Swapping side chains on a minibinder for an SCP2 domain protein

Our target is an SCP2 sterol-binding domain-containing protein from Pseudomonadota.

Here is its sequence: MSPRELLHQLPSVFNKVAAGPLRCTIQFIASESAYVTVADGTCTVCDGTAPDADLVVTLSDKYLVELLKGKLNPAIGLMLRKLKAEGNLDLGMSLTSLFDFSKL

And here is the starting minibinder: NEIEEIEDEIEEVAEIKKNIKLVRRSQNRLESRFIKSIRKKNGGKLSKSDIETLQYFKEMKGKPNKFEKKAKKDYKKLRKKLRKAKKRQ

In silico complex, binder last:
Amino acid sequence: MSPRELLHQLPSVFNKVAAGPLRCTIQFIASESAYVTVADGTCTVCDGTAPDADLVVTLSDKYLVELLKGKLNPAIGLMLRKLKAEGNLDLGMSLTSLFDFSKL
Amino acid sequence: NEIEEIEDEIEEVAEIKKNIKLVRRSQNRLESRFIKSIRKKNGGKLSKSDIETLQYFKEMKGKPNKFEKKAKKDYKKLRKKLRKAKKRQ
């Protein structure tokens, strides 16, 4: 399954309670790009580039699959340079509370 | 070219050094958030990757921090390599 297809499954594993009133857009850049928007207790995913993402995460397809399957912690990925992150880094560190990667 | 390749490697290690400091600065908060997330999802059951992540957080608390020490060593080595490469031109 491609990383893009996995990204589009994020709404199915979204933790509405953990998100609370959070409003954000997270851009993922890999071989194919998509962005995730969280607002009003919902999560949506669109292909391409967001106009004003709060966080931009850049990584290889391999590491994106590992991230989405819960095999790579975002903070550790950043430290080991398996991913690059620009913007709201706390949002990046919160990915594992916003989404249940064990179900992907 | 050799010099450009070495300079690119130096920039990579500099970025690693920066990222280690960022994570270390926030490590207690990051570890606490991680522990909360695994408690909520799996009833506290730890996967292999969860255990590895906890180990990384534990190792970051070390004095000296082993990741920081390695990055400093790599940086110094690359700077020396660059100096030698420039003298050959």
């Amino acid at each position: 399954m491609s990383p893009r297809e996995l990204l589009h499954q994020l709404p199915s594993v979204f933790n509405k309670v953990a998100a609370g009133p959070l409003r954000c857009t997270i851009q993922f850049i890999a071989s194919e790009s998509a962005y995730v928007t969280v607002a009003d207790g919902t999560c949506t995913v669109c292909d391409g580039t967001a106009p004003d993402a709060d966080l931009v995460v850049t990584l290889s397809d391999k590491y994106l699959v590992e991230l989405l399957k819960g095999k790579l912690n975002p903070a550790i990925g950043l430290m080991l340079r398996k991913l690059k992150a620009e913007g709201n880094l706390d949002l990046g560190m919160s990915l594992t509370s916003l989404f249940d990667f064990s179900k992907l | 070219n050799e010099i450009e390749e070495i300079e690119d490697e130096i920039e990579e290690v500099a970025e690693i050094k920066k990222n280690i400091k960022l994570v270390r600065r926030s490590q207690n908060r990051l570890e606490s958030r991680f522990i909360k997330s695994i408690r909520k999802k799996n009833g506290g059951k730890l996967s292999k990757s969860d255990i590895e992540t906890l180990q990384y957080f534990k190792e970051m608390k070390g004095k000296p921090n082993k990741f920081e020490k390695k990055a400093k060593k790599d940086y110094k080595k690359l700077r020396k390599k660059l100096r030698k490469a420039k003298k050959r031109q």

Every structure and binding effect here is a model's prediction, and experiments might tell a different story.

We begin with E12Q+F67N. In the binder's first helix, E12 lies against target R81 and forms a salt bridge with it, while F67, in the second helix, rests on target M79. This variant is predicted to bind more tightly and becomes our incumbent, the best design so far, on which we build.

Q12 stays against R81 without the salt bridge, and N67 only grazes target M79 and L80. The whole binder also shifts. Its T53 and Y56 give up packing contacts, V23 reaches target L78 and M93, and S26 gains a hydrogen bond to target D90. The benefit may come from this reseating of the first helix, but we cannot credit either swap alone.

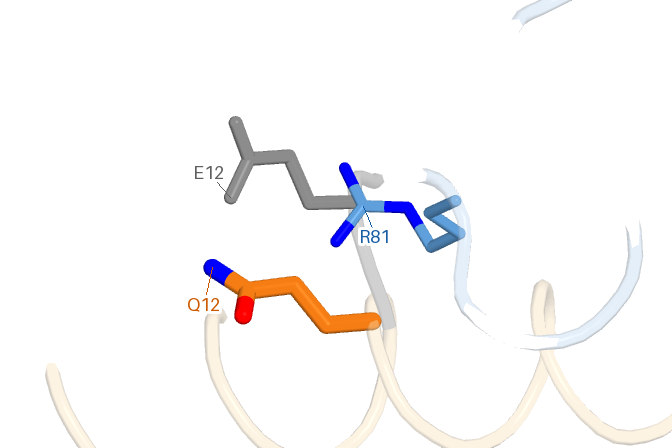
E12Q beside target R81, with the old side chain in gray, the new one in orange and the target in blue. Throughout, dashed lines are the polar contacts of just the one model drawn; a bond that most other predictions lack is treated as absent in the text.

Next is R33H, farther along the first helix. In the incumbent, this arginine makes a salt bridge with target D90. The variant is predicted to bind far more weakly, and it has no reliable placement on the target. Histidine is shorter and mostly neutral, so it probably supplies neither the reach nor the charge that D90 favors.

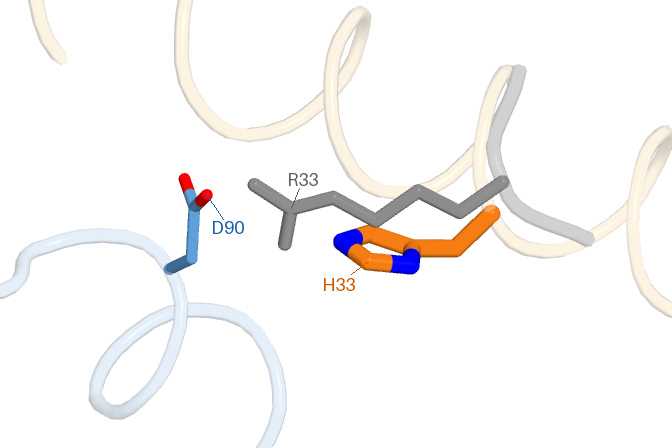
R33H near target D90, laid onto the incumbent's pose.

Now consider I20V, at a first-helix position where isoleucine leans on target M79. Removing that methyl group gives a design predicted to bind much more weakly. Valine still touches M79, so the contacts do not explain the size of the loss. Perhaps the fit depends on isoleucine's exact volume.

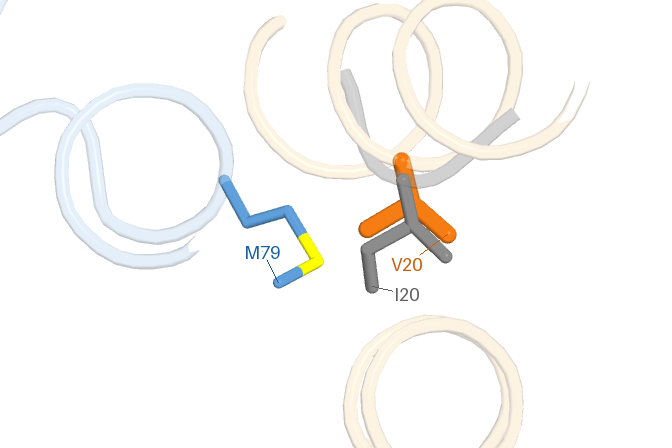
I20V with target M79.

With N67I we return to the second helix, where the asparagine only brushes target M79 and L80. This variant is predicted to bind far more tightly, and it takes over as incumbent. Isoleucine settles against both of those residues. The likely reason is that a nonpolar side chain can cover methionine and leucine without the cost of pulling an amide out of water.

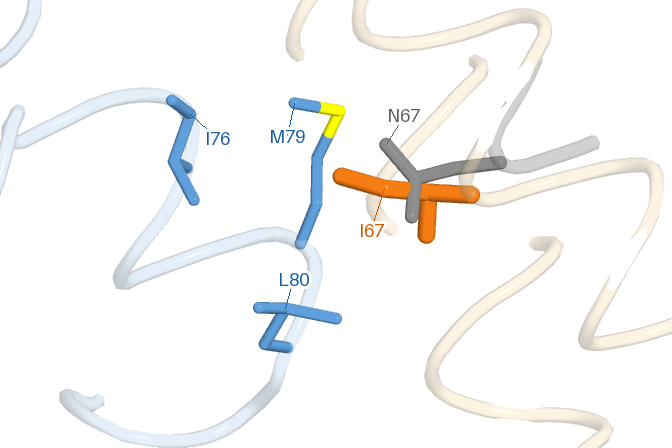
N67I among target I76, M79 and L80.

What about R29P? In the binder's first helix, R29 pairs with the negative charge of target D90. The proline version is predicted to bind much more weakly, with no trustworthy bound arrangement. Proline cannot make the salt bridge, and it lacks the backbone amide hydrogen that a helix relies on. Either could be responsible, and this swap cannot separate them.

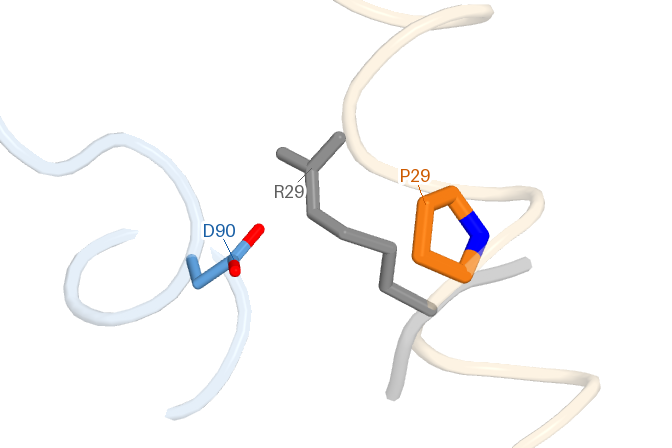
R29P with target D90.

N19D changes a first-helix asparagine that sits against target L78 and hydrogen bonds to its backbone. The shape hardly changes, yet the variant is predicted to bind far more weakly, and its position becomes uncertain. Asparagine's amide can donate a hydrogen bond, while a charged aspartate side chain can only accept one. If the partner is a backbone carbonyl, we have probably traded a bond for a repulsion.

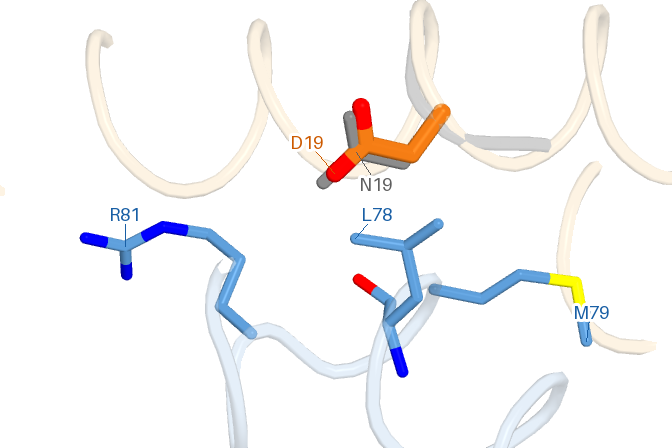
N19D superimposed on the incumbent's pose, with target L78, M79 and R81.

We move to L30F, also in the first helix, where leucine contacts target D90 and M93. The prediction is that this variant binds more weakly. Although phenylalanine is larger, it merely skims M93. Binder Q27 picks up target M93 and binder M60 picks up target I76, but binder V23 leaves M93 and binder Y56 loses a hydrogen bond to target N73. The flat ring seems to fit less well, nudging the rest of the interface.

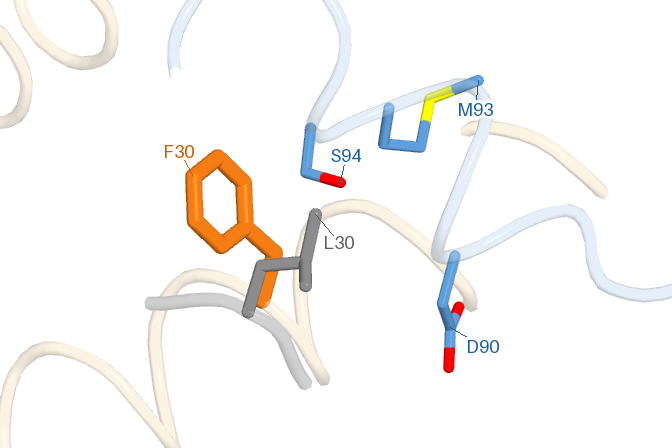
L30F alongside target D90, M93 and S94.

K76A replaces a second-helix lysine that has no lasting contact with the target. The variant is predicted to bind about as tightly as the incumbent, so we keep the lysine. Alanine makes no steady contact either. Both residues sit comfortably in a helix, and presumably neither matters much to the interface from here.

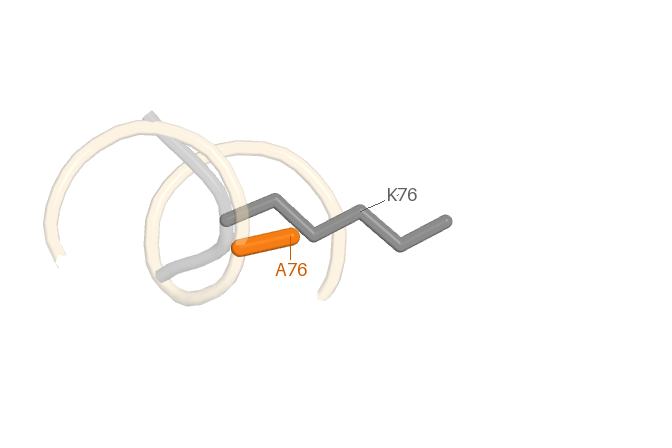
K76A, with no target residue near enough to draw.

Now take Q12K+I67D. On the first helix, Q12 touches target R81 and hydrogen bonds to it; on the second, I67 covers target M79 and L80. With both swaps, the design is predicted to bind far more weakly, and no dependable complex emerges. Lysine would bring a positive charge toward arginine, and aspartate would press a negative charge onto a greasy surface. Both look costly, though we cannot divide the blame.

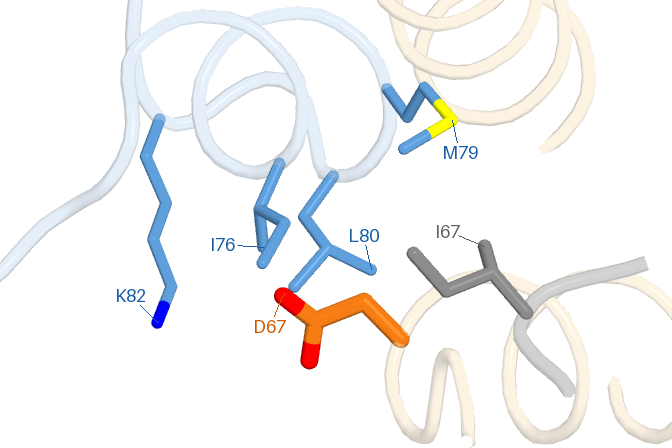
I67D laid onto the incumbent's pose, near target I76, M79, L80 and K82.

L30D revisits the first-helix leucine lying against target D90 and M93. This one is predicted to bind much more weakly, leaving no clear docking position. Aspartate would probably repel D90 and offer little nonpolar surface to M93. Together with the phenylalanine result, that suggests the site favors a hydrophobic side chain of about leucine's shape.

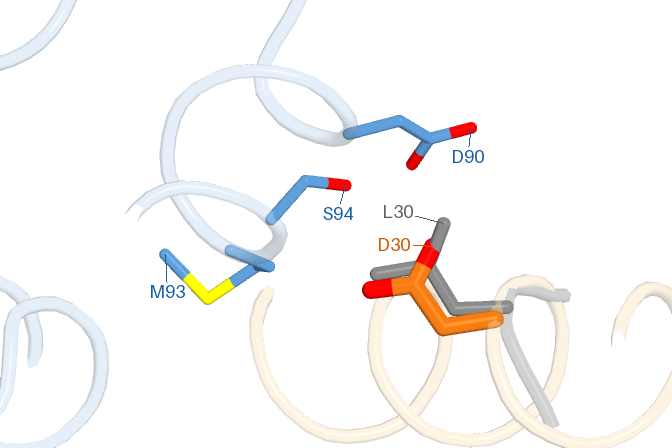
L30D overlaid on the incumbent's pose, with target D90, M93 and S94.

In N19F, an aromatic ring replaces the asparagine that hydrogen bonds to the backbone of target L78. The variant is predicted to bind far more weakly, and we cannot say with confidence where it sits. Phenylalanine, like aspartate, has no side-chain donor for that bond. Its bulk may add to the trouble so close to the target's main chain.

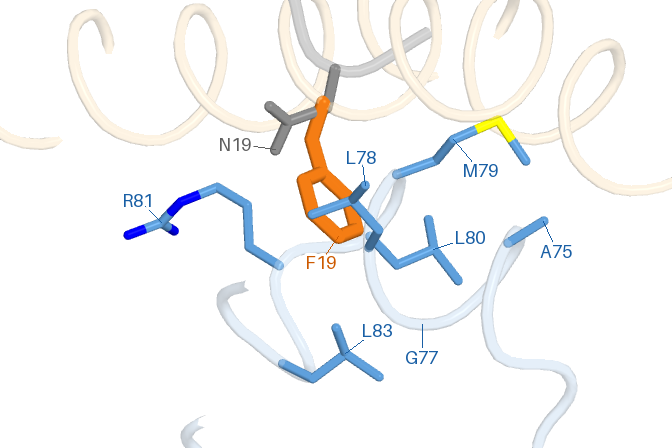
N19F placed in the incumbent's pose, near target residues including G77, L78, M79 and R81.

Let us turn to S26D. This first-helix serine offers a hydrogen bond to target D90. With aspartate there, the binder is predicted to bind much more weakly and finds no well-defined seat. A small hydroxyl suits a neighboring carboxylate, whereas a second carboxylate would be expected to push it away.

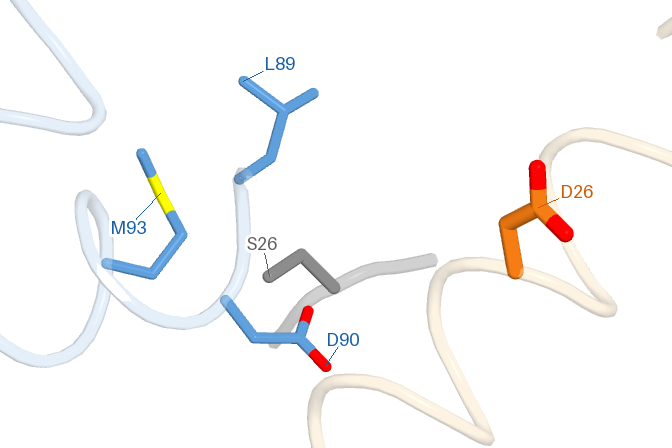
S26D laid onto the incumbent's pose, beside target L89, D90 and M93.

I20Y puts a tyrosine where the first-helix isoleucine meets target M79. It is predicted to bind far more weakly. The ring still contacts M79, and new contacts appear, including a hydrogen bond from binder Y56 to target T96. But Y56 lets go of target N73, binder I16 loses target R81, and binder V23 loses target M93. Since valine also fared badly, I read this as a snug site where simply touching M79 is not enough.

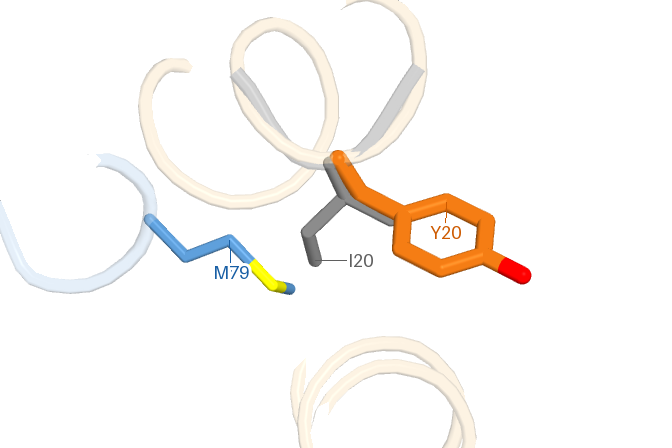
I20Y with target M79.

P64S takes us to the second helix, where a proline rests against target M79. The serine variant is predicted to bind more tightly, and it becomes the incumbent. S64 keeps the M79 contact, binder N19 now reaches M79 too, and binder M60 meets target I76, although binder V23 slips off target A75. Removing the proline's constraint may let the helix settle more closely, so the gain could owe more to the backbone than to the hydroxyl.

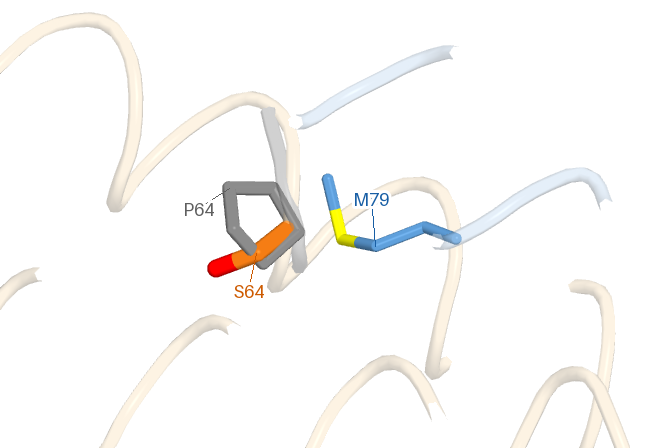
P64S next to target M79.

From this incumbent we try S26E, replacing the serine that hydrogen bonds to target D90. The result is predicted to bind more weakly. Glutamate lies against target L89, but its charge ends up close to D90. Binder I16 gains target L80, while binder N19, M60 and S64 lose their packing against target L78, N73 and M79, respectively. Repulsion plausibly explains both acidic swaps here, with glutamate's longer chain perhaps softening the penalty.

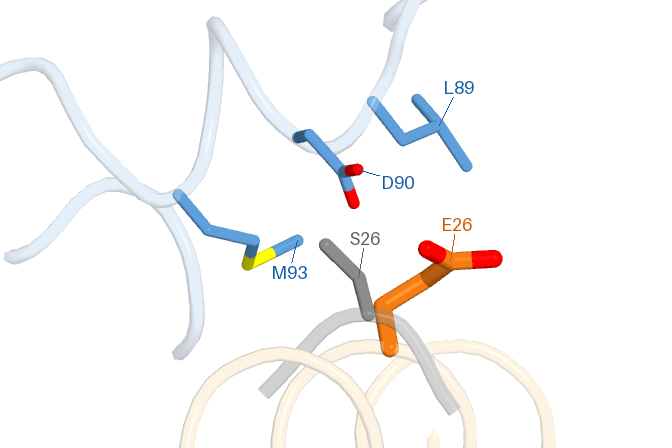
S26E among target L89, D90 and M93.

M60F alters a second-helix methionine that lies across target N73 and I76. With the ring in place, the design is predicted to bind more weakly. F60 touches target A75, I76 and M79, which sounds attractive, and some contacts form elsewhere. However, binder N19, L22 and V23 stop packing against target L78, L89 and M93, respectively. The rigid ring may win its local contacts at the expense of the first helix.

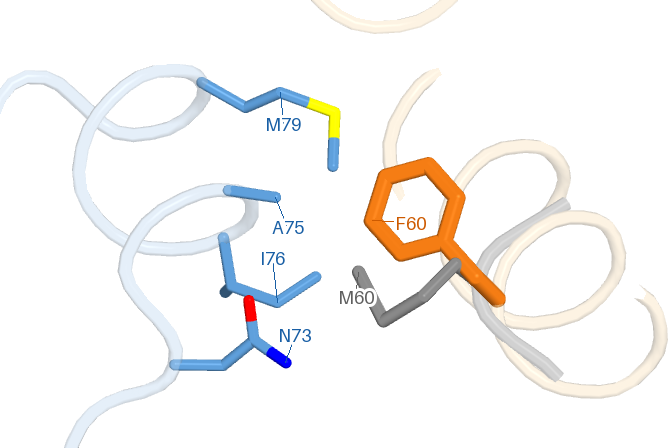
M60F with target N73, A75, I76 and M79.

E15Q+I20W makes both its swaps in the first helix. E15 lies along target R81 and forms a salt bridge with it, and I20 contacts target M79. The combination is predicted to bind far more weakly, without a convincing bound pose. Glutamine gives up the charge pairing, and tryptophan is much bulkier than isoleucine. The earlier swaps at position 20 make tryptophan a suspect, but neither change is isolated here.

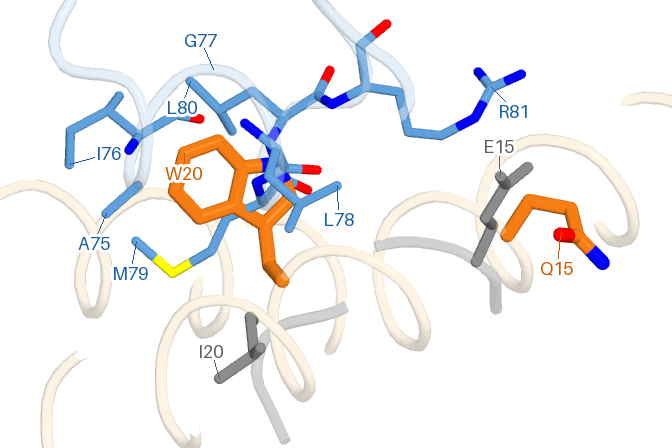
E15Q+I20W superimposed on the incumbent's pose, with target residues A75 through R81.

Then there is N19L. The incumbent's asparagine touches target L78 and M79 and keeps its hydrogen bond to the L78 backbone. Leucine is similar in size, but the variant is predicted to bind much more weakly, and its placement is unresolved. Acidic, aromatic and aliphatic replacements all fare badly here, which points to the missing amide as the likely common cause.

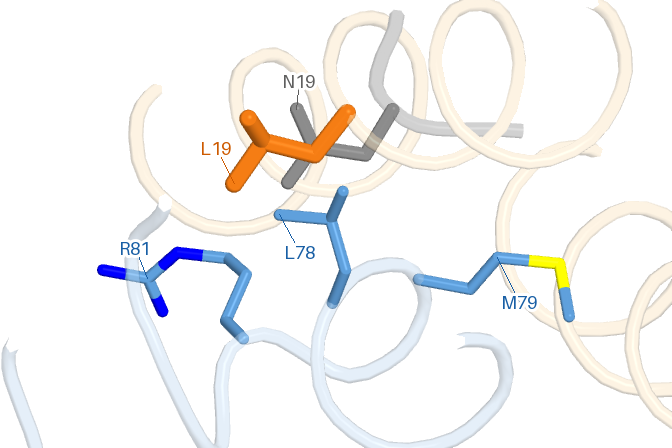
N19L overlaid on the incumbent's pose, near target L78, M79 and R81.

That leaves E12Q+P64S+F67I as the best design overall, with position 67 having reached isoleucine by way of asparagine. It is predicted to bind far more tightly than the starting design, and its interface is modelled with confidence.

Here is its sequence: NEIEEIEDEIEQVAEIKKNIKLVRRSQNRLESRFIKSIRKKNGGKLSKSDIETLQYFKEMKGKSNKIEKKAKKDYKKLRKKLRKAKKRQ

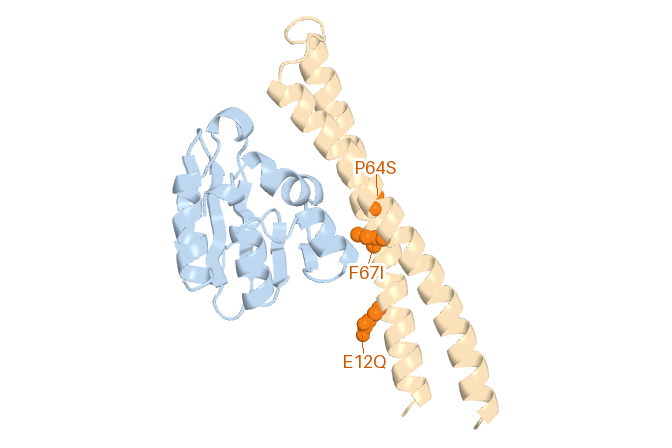
The final complex, with the target in pale blue, the binder in pale orange and the side chains that differ from the start as orange spheres.

So what does this target want from a binder? Around target I76, M79 and L80, the predictions favor closely fitted nonpolar side chains: isoleucine at binder positions 20 and 67, and flexible methionine at 60. They also prefer serine to proline at 64. At binder position 19 they favor asparagine, which can hydrogen bond to the backbone of target L78.

Around target D90, they favor hydrogen-bond donors and positive charge, supplied by binder S26, R29 and R33, with leucine at 30 covering target M93. Binder Q12, E15 and I16 surround target R81, although no single swap establishes what each contributes.

The predictions argue against acidic residues facing D90, proline in place of binder R29, trimming binder I20, and aromatic rings at binder positions 19, 20, 30 or 60. Above all, they favor side chains that suit their own patch while leaving the rest of the interface seated.